Engineer: A glutamate on a helix stands out as the only acidic residue in this site, beside a long, largely hydrophobic strand. The target is the bacterial surface antigen (D15) domain-containing protein of a Verrucomicrobiota bacterium.

Target sequence: MADEATGTPFQRWFRQSSIAFGARAGVIHSLTTSGADEATAIPIDERFFNGGATTVRSFGERDLGPHDNHGHPVGGEFFTVFNVEYTFPILGELQGAIFADAGNLLPTSEDVGLRDMRYAIGAGLRYKLPVGPIRLDYSVNPNPRPDEDFGAFHFSFGFAF

Starting minibinder, 77 residues: HHHGYIKIPVDIYIRIDIEYDDDDDDTDIKIIVTVTVTVRVDDVVEVLTIVVIINIDIDSDGNVDVDVRIYIRYKKN

Folding the sequences together gives this model.
Amino acid sequence: MADEATGTPFQRWFRQSSIAFGARAGVIHSLTTSGADEATAIPIDERFFNGGATTVRSFGERDLGPHDNHGHPVGGEFFTVFNVEYTFPILGELQGAIFADAGNLLPTSEDVGLRDMRYAIGAGLRYKLPVGPIRLDYSVNPNPRPDEDFGAFHFSFGFAF
Amino acid sequence: HHHGYIKIPVDIYIRIDIEYDDDDDDTDIKIIVTVTVTVRVDDVVEVLTIVVIINIDIDSDGNVDVDVRIYIRYKKN
């Protein structure tokens, strides 16, 4: 099995590796000067959310960013997400991955930037199917705040980004 | 129904795939770079995809042959 036409498993591993980079950003800008209460100026279903299986993987879905007094995510007007992932073959359709994610979610677009960045460092497994991979990811938050989990698992279908 | 705000998400995806084949006396290297940029303004989605394929052939005498192909696709919804 190991000495088939294409070479050893070690040579195949080097031949089928990939690296992927992702960068995403978004902004919502209010065109009105209305209100000391910006939370009511933009409907919640139009706001950005961050954290989860396809953004910053050390967070649960939507858990990155501001929360109200009851612990609910409230969203933001500006976000960034940066991803890097190295994927390598293990055996057959099974691949390993190591990755890092970074991102933020800011409540107002009047002062945008890369502040309040949160991070993920992790590893995962990919199983290739004709329609896309199945993914299992675990990553840790290297500098968790008191209200943040240490890390998160994600089981997903499709690419991370 | 978009008055009062403008929402602009931008996705940039870059994937680099490296394939190496060292059969017989020749060495073949294939590098595929895929860049996808997605911009959504209100209900209009624009997608630009650029694929660069670089083939490098090195024969047993050390001669190097490089071929570069560039494919560009633009789609507006």

How do they fit together?

Analyst: All structures and outcomes here are computed, so real binding may differ. The binder's first strand runs antiparallel to the target's, with backbone hydrogen bonds from binder G4 through I16 to target L31 through I19. Binder K7 forms a salt bridge with that glutamate, E46. Each design is compared with the best so far, the parent sequence.

Engineer: What does D22N do to the binder?

Analyst: Predicted binding is essentially unchanged, so the edit is dropped. Either side chain only grazes target R15 from this loop. Elsewhere, binder Y5 gains a hydrogen bond to target E46, without evident benefit.

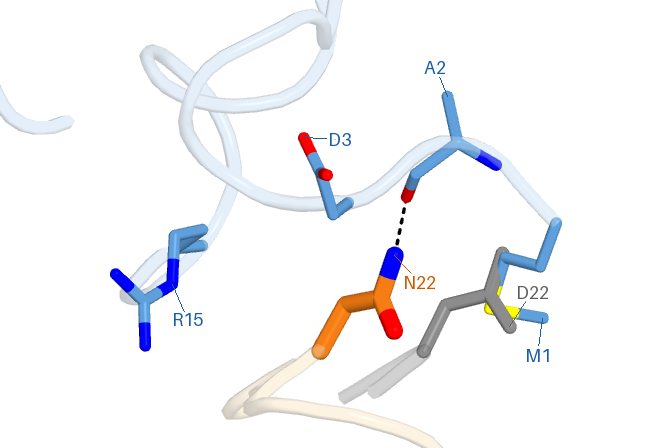
D22N near target M1, A2, D3 and R15, with the old side chain gray, the new one orange and target residues blue. The close-ups each come from a single predicted structure, whose polar contacts are dashed; the discussion ignores those that don't recur across predictions.

Engineer: And Y20G, in the first strand?

Analyst: It is predicted to bind far better, and becomes the parent sequence. Tyrosine and glycine both have only marginal contact with target R15, but binder I14 now rests against target F21, and binder I18 against target F14. Removing the bulky ring may let the strand settle differently, though that is an inference.

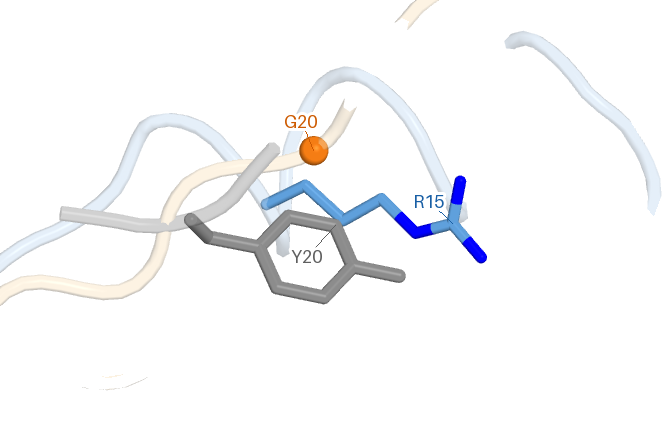
Y20G and target R15, with the previous binder overlaid on this design's pose.

Engineer: How does I8N fare?

Analyst: The modelled interaction gets much weaker, so isoleucine stays. The backbone hydrogen bond to target V27 survives, and the contacts don't explain the loss. Isoleucine is hydrophobic and favors strands, so polar asparagine may unsettle the middle of the pairing.

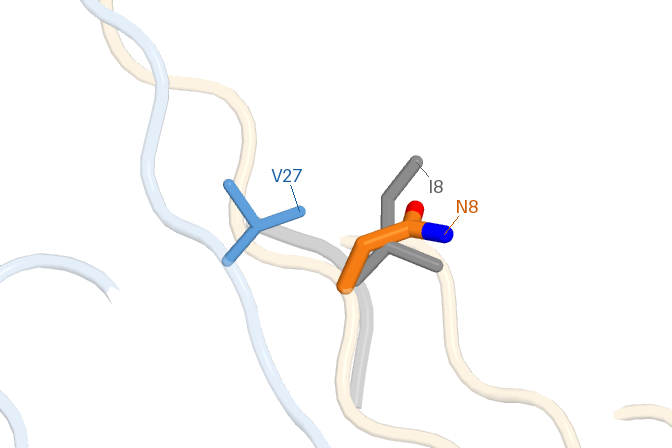
I8N beside target V27.

Engineer: What about H1Q, at the binder's tip?

Analyst: It makes no real predicted difference and isn't kept. Neither residue holds a steady contact with the target. A backbone hydrogen bond appears between binder D21 and target R15, apparently adding little.

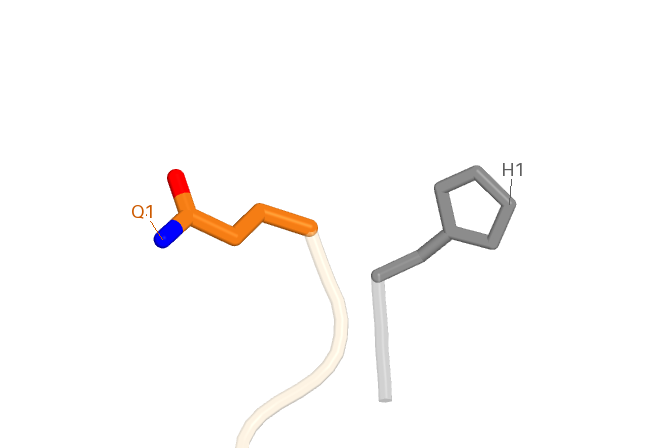
H1Q, with no target residue near enough to draw.

Engineer: And R40K, in the second strand?

Analyst: The edit is predicted to be tolerated, without gain, so arginine remains. Both positively charged side chains form a salt bridge with target E46. Binder Y5 also picks up a hydrogen bond to the backbone of target A41.

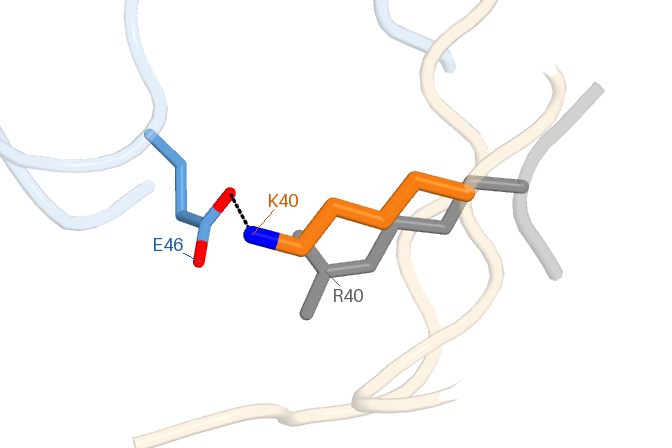
R40K with target E46.

Engineer: What happens with I16F?

Analyst: The modelled interaction holds level, and the parent sequence stands. Phenylalanine keeps the backbone bond and packing with target I19 and also reaches target F21. Binder R15 meets target A20, but binder I14 loses F21, so the ring may simply trade one contact for another.

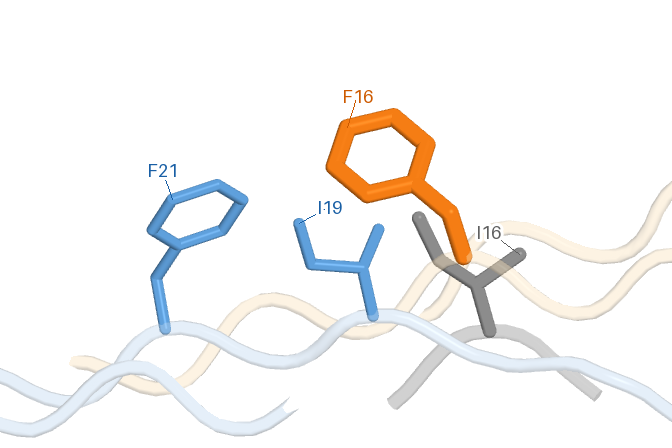
I16F with target I19 and F21.

Engineer: And P9L?

Analyst: It is predicted to strengthen binding, and joins Y20G in the parent sequence. Proline only skims target A25 and G26, whereas leucine nestles against target F48 and F79. Covering those aromatic rings plausibly helps, as may removing a proline from a strand. Binder R15 also gains contact with target A20, while binder I18 leaves target F14.

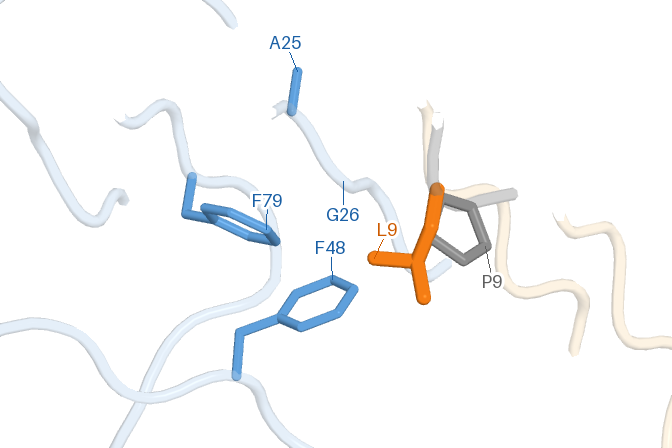
P9L with target A25, G26, F48 and F79.

Engineer: What does G4D bring?

Analyst: Predicted binding stays about the same, and glycine is retained. This loop residue bonds to target L31 through its backbone, which aspartate does too.

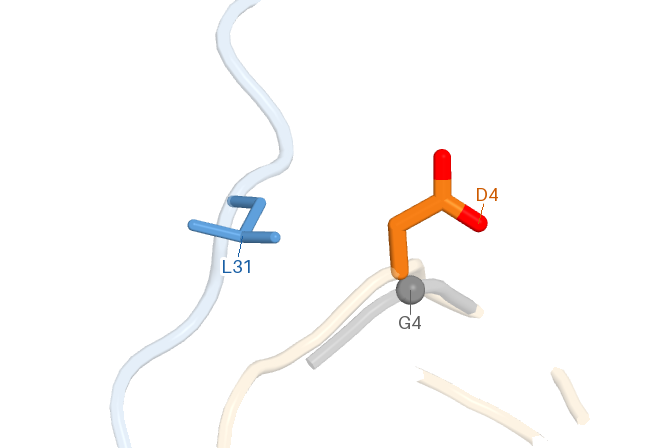
G4D beside target L31.

Engineer: How about D17V?

Analyst: It is predicted to be neutral and isn't adopted. Aspartate brushes target S17 and S18, while valine sits against S18, and binder R15 gains a hydrogen bond to that serine. A small polar partner probably offers valine little hydrophobic reward.

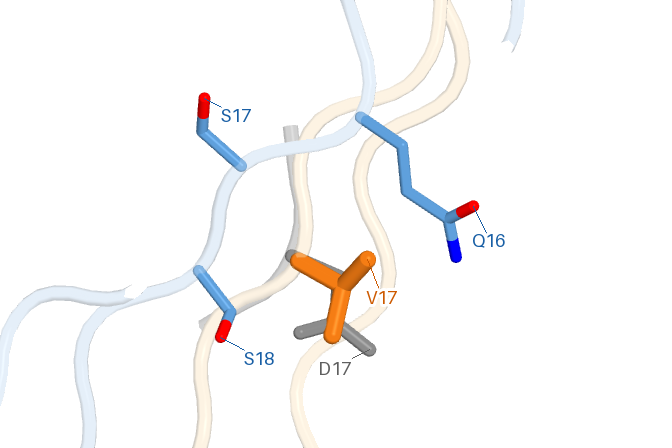
D17V with target Q16, S17 and S18.

Engineer: And D23E?

Analyst: The modelled interaction hardly shifts, so the edit is set aside. It lengthens an acidic loop side chain that has no lasting target contact in either form.

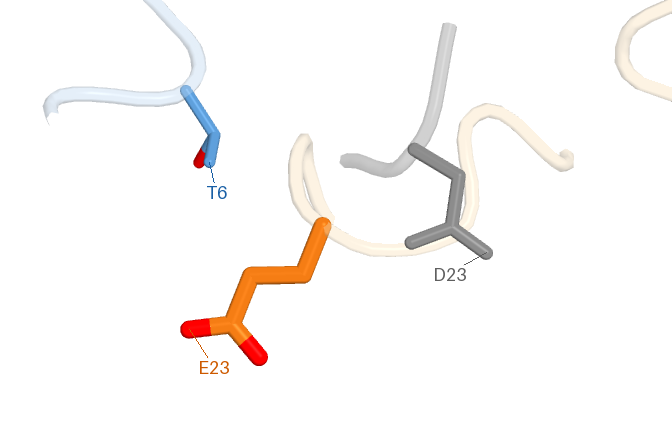
D23E near target T6.

Engineer: What follows from Y5R?

Analyst: It is predicted to bind about as well, and tyrosine stays. The ring lies against target I28 and E46 and hydrogen-bonds to E46, whereas arginine lies against target I42 and P43. Binder K7 loses its salt bridge to E46, so that pairing looks dispensable, at least in this setting.

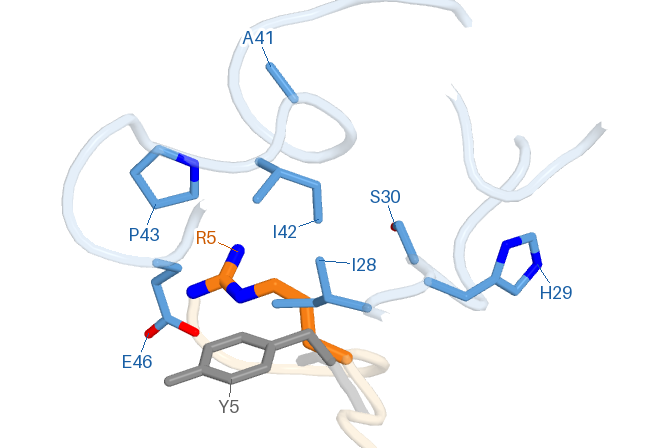
Y5R with target I28, H29, S30, A41, I42, P43 and E46.

Engineer: What about E19Q?

Analyst: The prediction is essentially unchanged, and the edit isn't carried forward. Glutamate has only a glancing contact with target R15. With glutamine, binder positions 19 and 20 both form backbone hydrogen bonds to that arginine, yet the longer pairing brings no clear advantage.

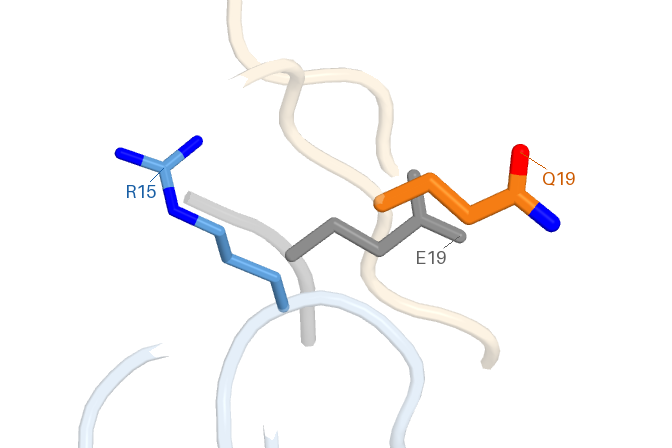
E19Q with target R15.

Engineer: And I14L?

Analyst: The swap is predicted to be tolerated, with no gain, so isoleucine remains. Leucine is similarly sized and hydrophobic, and preserves both the backbone bond and the side-chain contact with target F21.

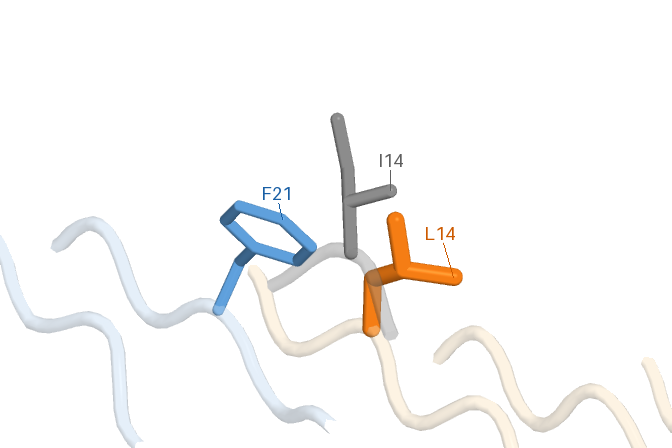
I14L beside target F21.

Engineer: What does R15L do on the binder?

Analyst: Modelled binding is much the same, leaving the parent sequence as it is. Either side chain leans on target A20, suggesting that this contact needs no charge. Binder D17 also comes to rest against target S18.

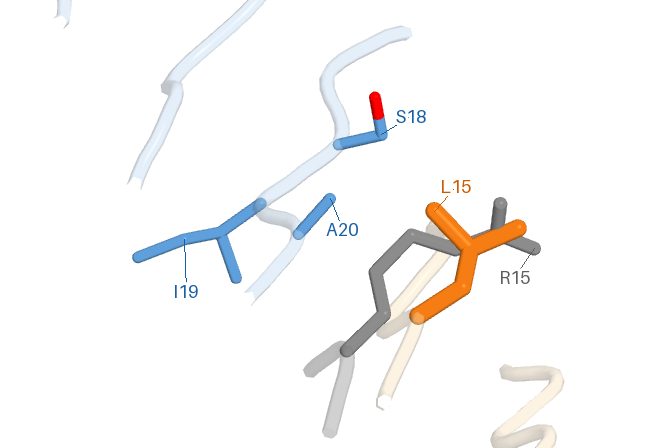
Binder R15L with target S18, I19 and A20.

Engineer: How does E19I fare?

Analyst: It is predicted to bind no better or worse, so glutamate stays. Isoleucine likewise only grazes target R15, while binder D17 gains a hydrogen bond to target S18. Acidic, polar and hydrophobic residues all fare alike here, probably because the side chain engages so little.

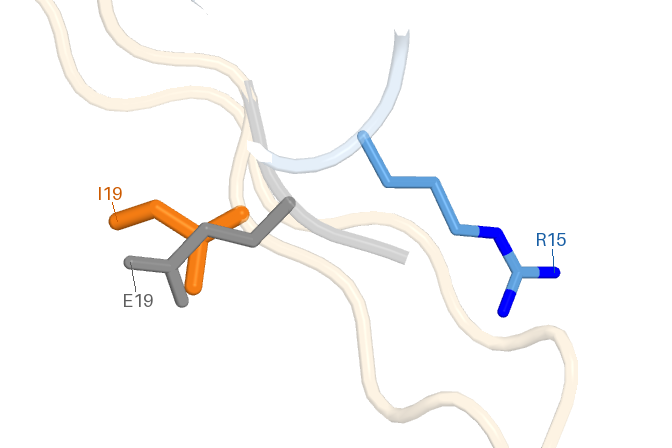
E19I and target R15, with the previous binder overlaid on this design's pose.

Engineer: And I16V?

Analyst: The modelled interaction is about as strong, and the edit is left out. The smaller valine keeps the backbone bond and packing with target I19. As with phenylalanine, a different hydrophobic size seems acceptable.

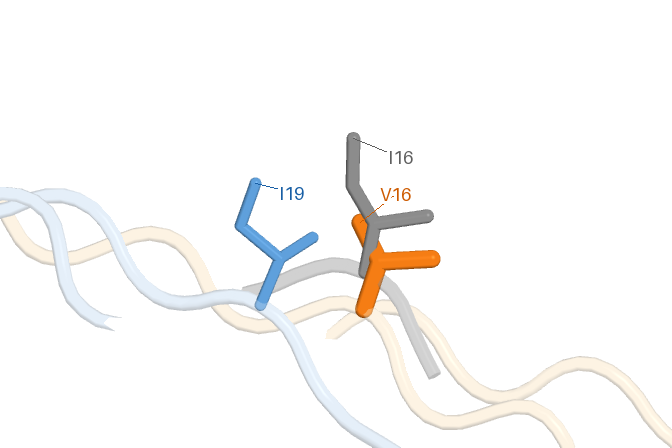
I16V beside target I19.

Engineer: Which design comes out best overall?

Analyst: The one carrying Y20G+P9L, which is predicted to bind far better than the start, with a confidently modelled interface.

Its sequence: HHHGYIKILVDIYIRIDIEGDDDDDDTDIKIIVTVTVTVRVDDVVEVLTIVVIINIDIDSDGNVDVDVRIYIRYKKN

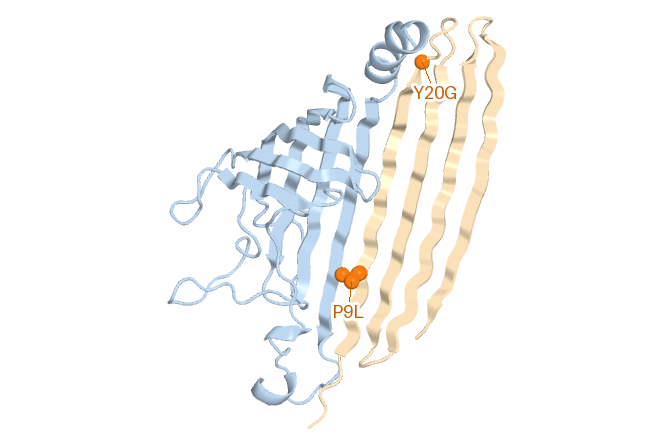
The final complex, with the target pale blue, the binder pale orange and the side chains that differ from the start as orange spheres.

Engineer: So what does this target want from a binder?

Analyst: The predictions favor a long strand that pairs with the target's backbone from L31 to S17, through the even binder positions from 4 to 18. Along it they favor isoleucine at 8 and leucine over proline at 9, against target F48 and F79. Hydrophobic residues suit 14 and 16, beside target F21 and I19, with some latitude in shape. At 20, glycine is strongly favored over tyrosine.

Binder Y5, K7 and R40 gather around target E46, where position 40 accepts either arginine or lysine. Binder I6 covers target H29 and L31, D11 meets target R24, and Y13 meets target A20 and F161, though no edit tests these three.

The predictions argue against asparagine at 8, proline at 9 and tyrosine at 20. They show little to gain from the loop edits tried, or from extra hydrogen bonds at the ends of the pairing.